# Substitutions in a nanobody against a bacterial nucleotidyltransferase

The nanobody covers a patch of a bacterial nucleotidyltransferase formed by the N-terminus, a short helical segment, and a helix running into a strand near the C-terminus. Acidic side chains lie among hydrophobic ones on this surface. All structures and outcomes here are computed, and nothing is measured in the lab.

Target: MSIDMERLAEICRRYQVRELALFGSVLRDDFSADSDVDVLVEFEPEAFVGLVHLGHLQEDLERVVGRRVDLVPKRGLKLFVRDTVLAEAEVIYAVSH

Starting nanobody: QVQLVESGGGLVQAGGSLRLSCAASGSIFSIISMGWYRQAPGKERELVAAIIGNDITMYADSVKGRFTISRDNAKNTVYLQMNSLKPEDTAVYYCNFRPRVRRGGNYYSPDYWGKGTPVTVSS

Here is the predicted structure of the unmutated complex.
């Protein structure tokens, strides 16, 4: 599958995303046709993020990815798995300075 | 350690084509991503194209439709087919591999970079 970088960047700017990364099975050989794509998100510090914001971001990302997306805020990772997830995550969008 | 060998750059007229290759050697058990970046004089290094996991591809907007990234898993080699080249494609092209490495029970995902291969597109 192909991810449209321009479309992804437009969505990320719209939802005040600082960083977006892929993680989990999508990076490994065990990814299947019915697997969700795990996506890690970090928002700009000033962003007001509620459930509607997350839901709309997830829906727009699913259109770009072409698959169901499991959107996980970075702050929502449990402490003891955070280091493992971050070590293998592949950043696909980041705000430049 | 992983060693990267790039080839295929050079001088070409606008509208022409080049194919870049990057072969990785060393102990590689799995690869998180592989790709091509480029850097023109006075500019920052930018992503050109990447393969993430097995089948996810991404392209910079400026090369979409003209460049194709592909891989040969048997040879641990990534390719960049560059068609319809423009003078603004002139840059040093770097390959990048990000393997998943296990050491002492921990996983690491270091970036490996090629030395770069110059591409010049004349008008």
């Amino acid at each position: 599958m192909s991810i449209d970088m321009e479309r992804l960047a437009e969505i990320c700017r719209r939802y005040q995303v600082r960083e977006l990364a892929l993680f989990g099975s999508v990076l490994r050989d065990d990814f299947s046709a019915d697997s969700d794509v795990d996506v890690l998100v970090e928002f700009e510090p000033e962003a007001f993020v509620g459930l509607v914001h997350l839901g709309h971001l997830q829906e727009d990302l699913e259109r770009v990815v072409g698959r169901r997306v499991d959107l996980v805020p970075k702050r929502g990772l449990k402490l003891f798995v955070r280091d493992t997830v971050l070590a293998e995550a592949e950043v696909i969008y980041a705000v430049s300075h | 350690q992983v060693q990267l060998v790039e080839s295929g750059g050079g001088l070409v007229q606008a509208g022409g084509s080049l194919r870049l290759s990057c072969a990785a050697s060393g102990s590689i058990f799995s690869i998180i991503s592989m790709g091509w970046y480029r850097q023109a004089p006075g500019k920052e290094r930018e992503l050109v194209a990447a393969i993430i996991g097995n089948d996810i591809t991404m392209y910079a907007d400026s090369v979409k439709g003209r460049f194709t990234i592909s891989r040969d898993n048997a040879k641990n080699t990534v390719y960049l087919q560059m068609n319809s080249l423009k003078p603004e494609d002139t840059a040093v092209y770097y390959c990048n591999f990000r393997p998943r490495v296990r050491r002492g029970g921990n996983y690491y995902s270091p970036d490996y970079w090629g030395k770069g291969t110059p591409v010049t597109v004349s008008s």

Numbering is sequential along each chain, without an antibody scheme. Each variant is built on and compared with the reference, the best design so far.

## G53L + R98N + S109T

Engineered into the starting design, these substitutions are predicted to loosen binding greatly. In the reference, CDR3's Arg98 forms a salt bridge with target Glu90 and hydrogen bonds to the backbone of Ala87 and Ala89. Gly53 in CDR2 and Ser109 in CDR3 only graze the target. The variant cannot be placed reliably, and losing the arginine is a plausible but unisolated cause.

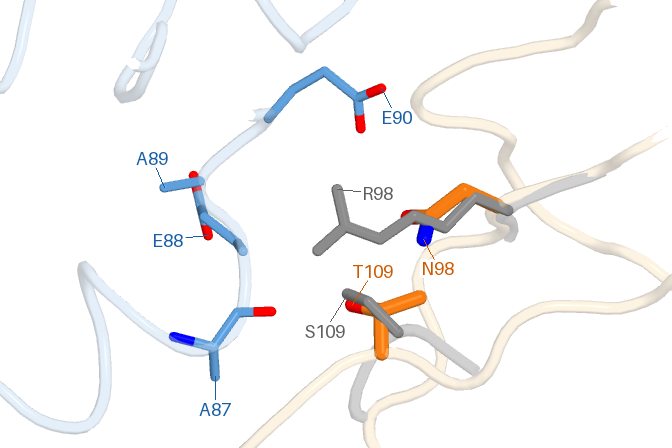
R98N and S109T, laid onto the earlier pose, are shown with old side chains gray, new ones orange, and target Ala87 to Glu90 blue. In every panel, a dashed line is a polar contact in that particular model; only those that persist from model to model count as bonds in the text.

## R98H

R98H alone strongly disfavors predicted binding, leaving no dependable pose. Histidine is shorter than arginine and mostly neutral, so it probably struggles to span the target's backbone oxygens and the Glu90 carboxylate.

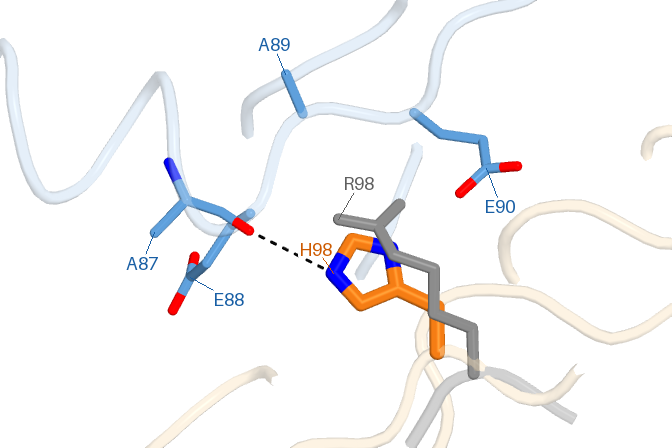
R98H is shown beside target Ala87, Glu88, Ala89 and Glu90.

## D111R

Introduced into the reference, D111R produces a large predicted gain in binding. Asp111 in CDR3 has no stable target contact, whereas Arg111 forms a salt bridge with target Glu90. Reversing the charge probably suits this acidic patch, outweighing the loss of binder Thr57's backbone hydrogen bond to target Ser2 and binder Asp61's packing against Glu6. This variant becomes the reference.

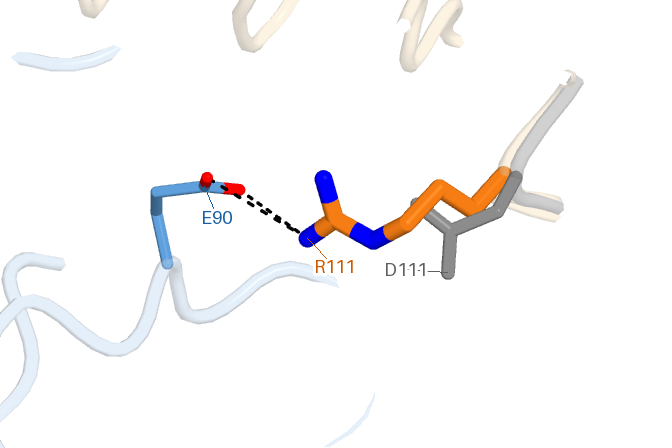
D111R is shown with target Glu90.

## R98V + R100W + Y107E

Together, these CDR3 substitutions loosen modelled binding sharply, and no credible complex emerges. Valine cannot reproduce Arg98's polar contacts, and tryptophan cannot replace Arg100's salt bridge with target Glu88. Tyr107, which brushes Glu88, becomes an acid. All of this makes the loop more negative, a likely handicap here, although the individual effects are unresolved.

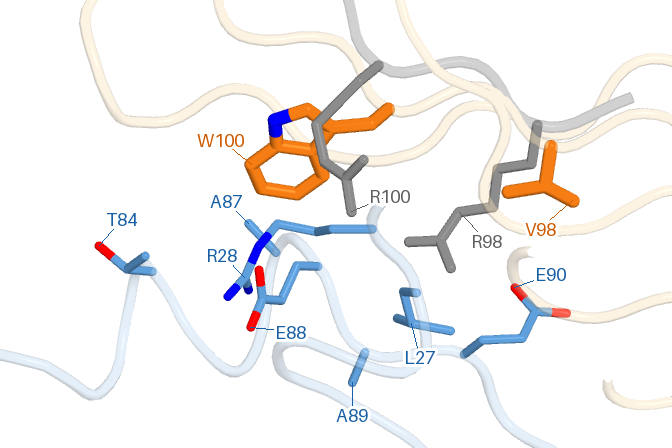
R100W and R98V are shown with target residues including Leu27, Glu88 and Glu90.

## N54R + R98H + S109P

This combination within the binding loops disfavors predicted binding. CDR2's Asn54 skims target Val26 and Asp29, while Arg54 hydrogen bonds to the Phe31 backbone. Pro109 rests against target Ala87, which serine hardly reaches, and packing shifts elsewhere too. His98 keeps a hydrogen bond to the Ala87 backbone but loses those to Glu88 and Ala89, and a hydrogen bond replaces the Glu90 salt bridge. These losses may outweigh the additions.

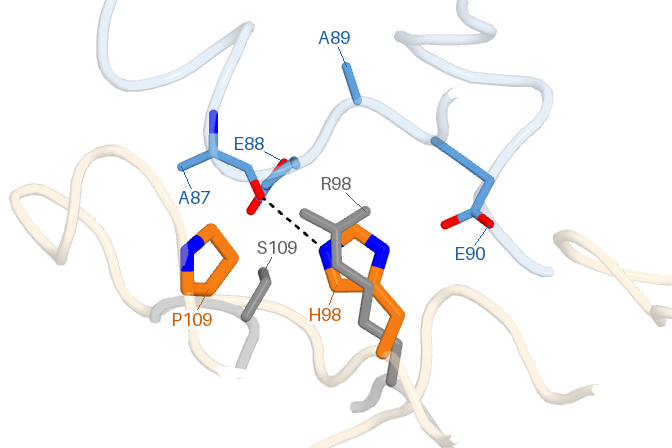
R98H and S109P are shown against target Ala87 to Glu90.

## N54R + P99V + S109P

Introduced into the reference, this set produces a gain in predicted binding. Arg54 again bonds to the target's Phe31 backbone and also lies against Asp29. In CDR3, Pro109 meets target Glu88 and Tyr108 settles against Ala87, although binder Ile32 and Arg100 lose their packing with Glu88. Position 99 makes no lasting contact as either proline or valine.

The contrast with the preceding variant suggests that R98H is the liability there, but P99V also differs, and no single substitution can take the credit. All three join D111R in the new reference.

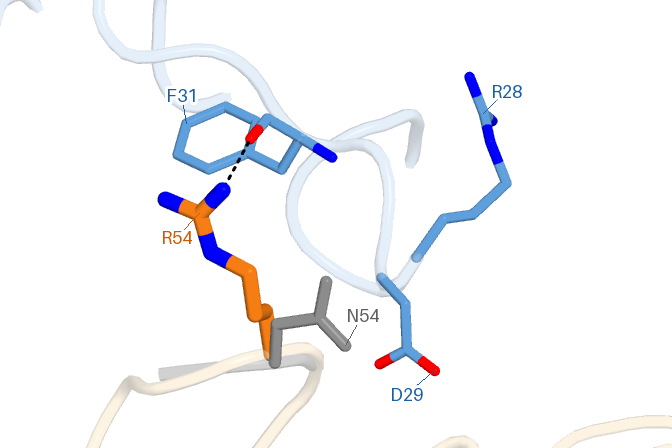
N54R is shown with target Arg28, Asp29 and Phe31.

## T57S + R98G + Y107L

Built into the new reference, these substitutions are expected to loosen binding greatly, with no trustworthy pose. Thr57 in CDR2 pairs its backbone with target Met1 and Ile3 and hydrogen bonds to Ser2, as serine could in principle. Tyr107 is peripheral. Removing the whole Arg98 side chain is the likeliest cause, given the result for R98H alone.

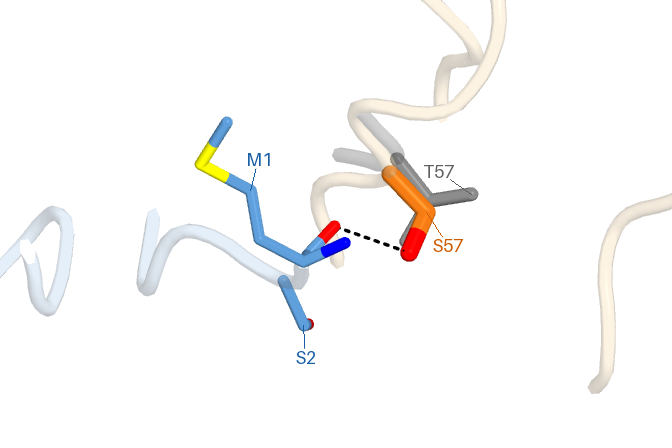
T57S is shown with target Met1 and Ser2.

## R100Y

R100Y within CDR3 strongly disfavors computed binding. The salt bridge with target Glu88 gives way to a hydrogen bond, and binder Tyr108 and Pro109 lose their packing against target Ala87 and Glu88. A neutral ring appears to be a poor replacement for the charge and may also unsettle the loop.

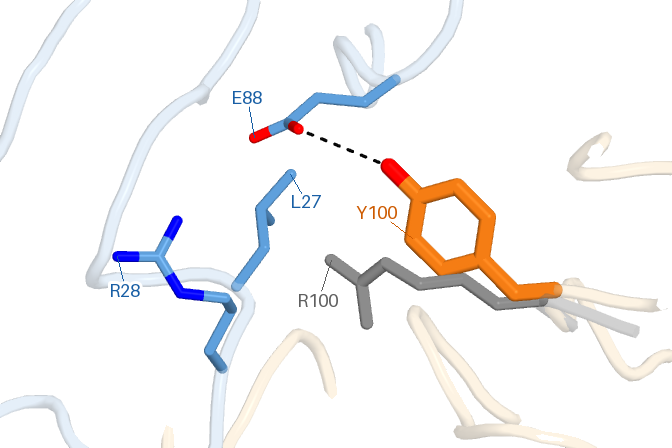
R100Y is shown with target Leu27, Arg28 and Glu88.

## N106R

Introduced into the reference, N106R produces essentially no change in predicted binding and is not kept. Asn106 in CDR3 grazes target Asp83 and Thr84, and arginine grazes only Thr84. Extra positive charge seems to offer little unless it finds a partner.

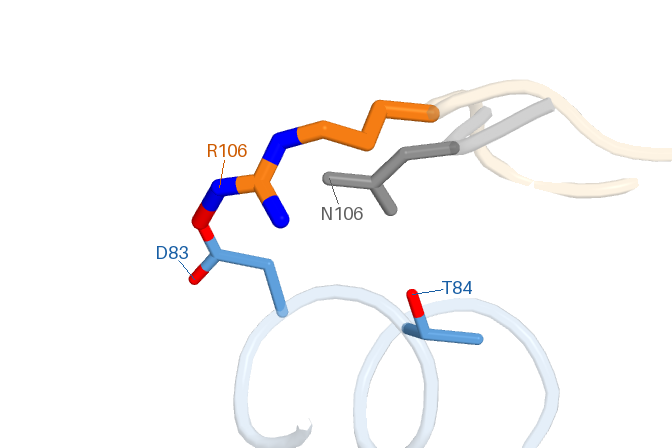
N106R is shown with target Asp83 and Thr84.

## I31A + I52E + Y59F

Engineered together, these substitutions loosen predicted binding severely, and the nanobody's placement becomes uncertain. Ile31 in CDR1 and Tyr59 in CDR2 have only marginal contacts, but CDR2's Ile52 sits against target Glu90. A glutamate there would bring like charges together, a plausible explanation that is not tested separately.

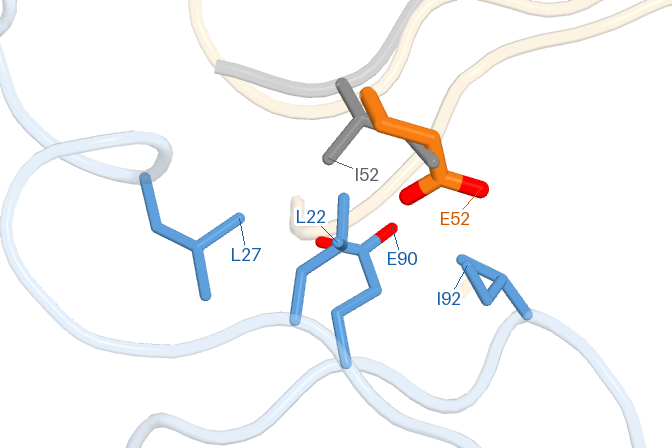
I52E is shown with target Leu22, Leu27, Glu90 and Ile92.

## G53F + T57M + Y108N

This set within the binding loops strongly disfavors modelled binding and yields no reliable complex. Gly53 lies beside target Val26 to Asp29, where a ring may not fit. Methionine lacks Thr57's hydroxyl for bonding to target Ser2, and asparagine removes the Tyr108 ring from target Ala87. Any of these could contribute.

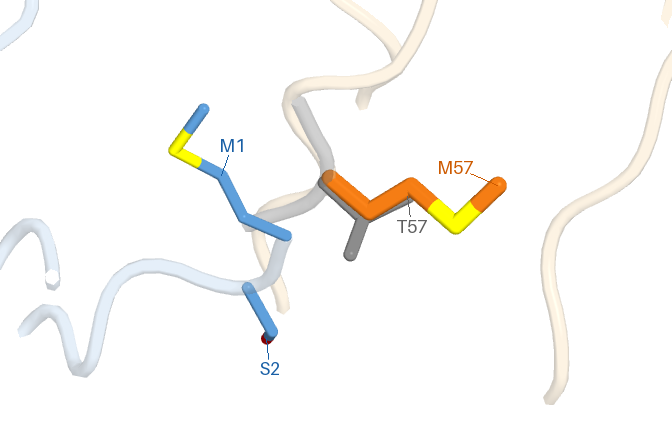
T57M, laid onto the earlier pose, is shown with target Met1 and Ser2.

## R100N

Introduced into the reference, R100N produces a loss in predicted binding. The salt bridge with target Glu88 disappears, asparagine finds no steady contact, and binder Pro109 no longer packs against Glu88. Charge and reach again seem important. Tyrosine costs more despite its hydrogen bond, perhaps because of its bulk.

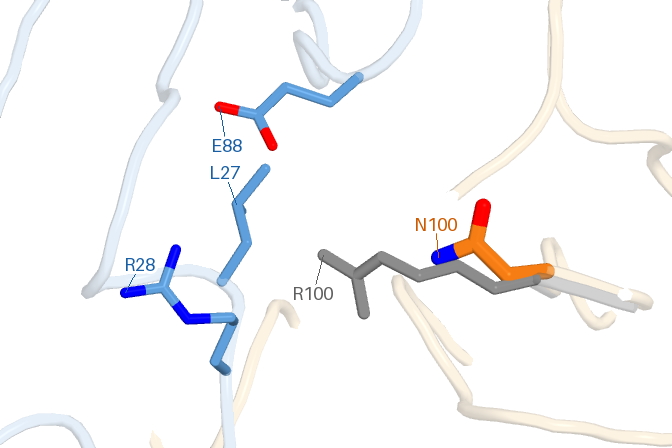
R100N is shown with target Leu27, Arg28 and Glu88.

## M58F

Engineered into CDR2, M58F is predicted to loosen binding. Both side chains nestle against target Ile3, Met5 and Ile92, so the contacts do not explain the loss. Flexible methionine may fit this hydrophobic patch better than a rigid ring.

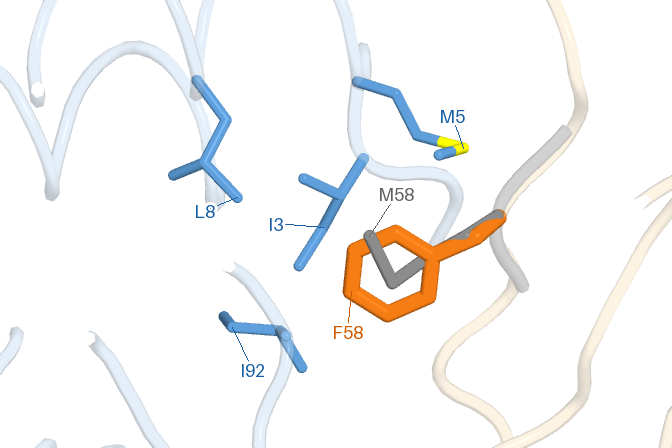
M58F is shown with target Ile3, Met5, Leu8 and Ile92.

## Y59F

Y59F within CDR2 has a neutral influence on predicted binding, and the reference keeps tyrosine. Either ring lightly touches target Ser2 and Met5, with phenylalanine also brushing Ile3. The hydroxyl seems dispensable, which points to I31A, I52E or both in the earlier combination.

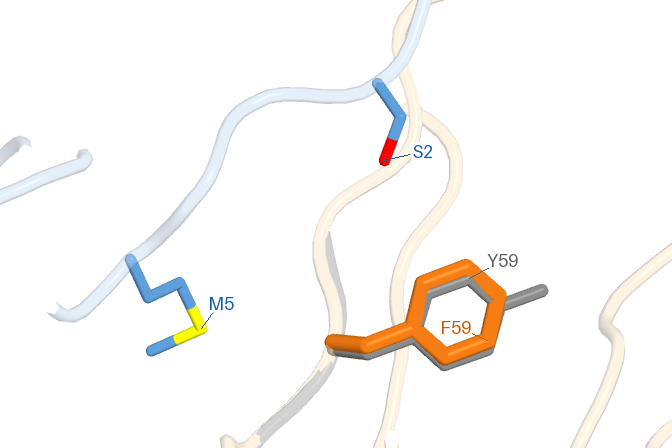
Y59F is shown with target Ser2 and Met5.

## R111Y

Introduced into the reference, R111Y produces a loss in computed binding. Tyrosine still reaches target Glu90, but with a hydrogen bond in place of the salt bridge. Since arginine outperforms both aspartate and tyrosine, positive charge is probably what this position rewards.

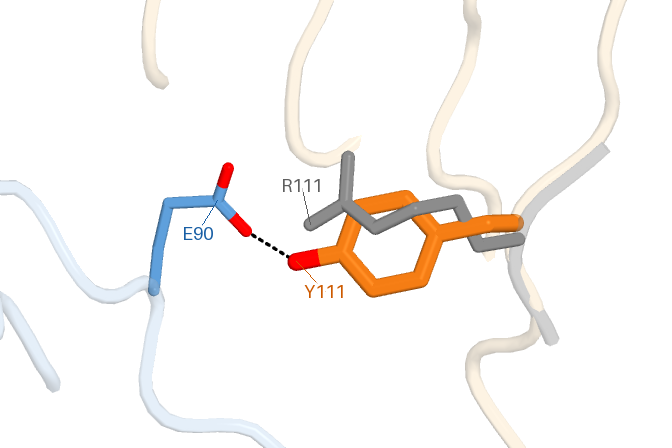
R111Y is shown with target Glu90.

## Y108F

Engineered into the reference, Y108F preserves predicted binding and is not carried forward. Phenylalanine leans on target Ala87 as tyrosine does, suggesting that the hydroxyl adds little.

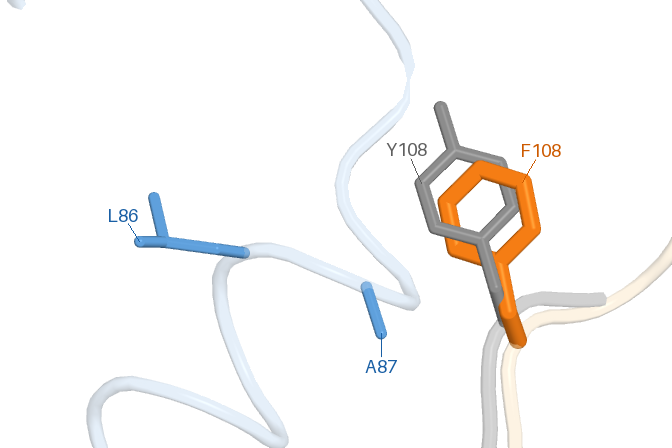
Y108F is shown with target Leu86 and Ala87.

## Y108R

Y108R within CDR3 has a neutral influence on modelled binding, so the reference stands. Arginine only skims target Leu86 and Ala87, which implies that the ring's packing is not essential.

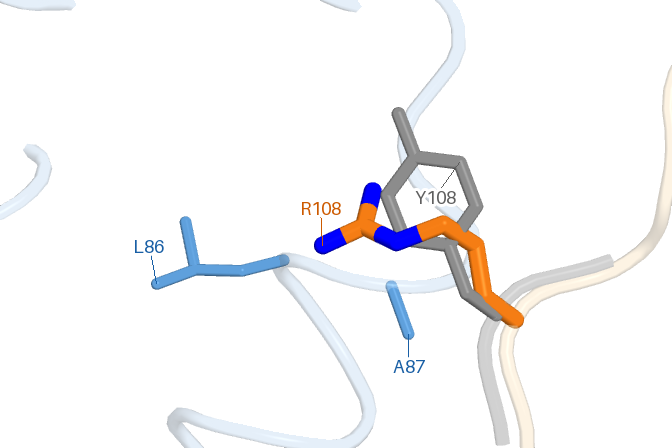
Y108R is shown with target Leu86 and Ala87.

## D111R + N54R + P99V + S109P

The best design overall carries these four substitutions. Its interface is confidently modelled, and it is predicted to bind far better than the starting nanobody.

Final nanobody: QVQLVESGGGLVQAGGSLRLSCAASGSIFSIISMGWYRQAPGKERELVAAIIGRDITMYADSVKGRFTISRDNAKNTVYLQMNSLKPEDTAVYYCNFRVRVRRGGNYYPPRYWGKGTPVTVSS

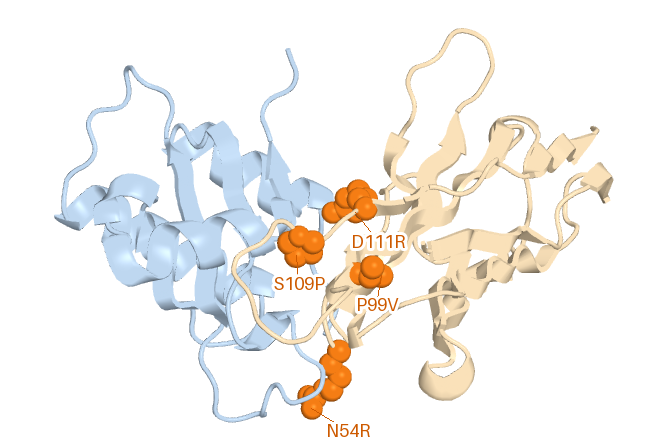
The final complex is shown with the target pale blue, the binder pale orange, and side chains that differ from the start as orange spheres.

## What this target wants from a binder

The predictions favor long, positive side chains facing the target's acids: binder Arg98 and Arg111 at Glu90, and Arg100 at Glu88. Arg98 also holds the target backbone from Ala87 to Ala89. At the target's N-terminus, the favored design pairs backbones through binder Asp55 and Thr57, with Ile56 and a flexible Met58 covering hydrophobic residues. Binder Arg54, Val99 and Pro109 are favored as a group, while positions 59, 106 and 108 tolerate the single substitutions tried.

The predictions argue against neutral replacements for binder Arg98, Arg100 or Arg111, and against phenylalanine at 58. An acid at 52 and bulk at 53 also look risky, though that evidence comes only from combined substitutions.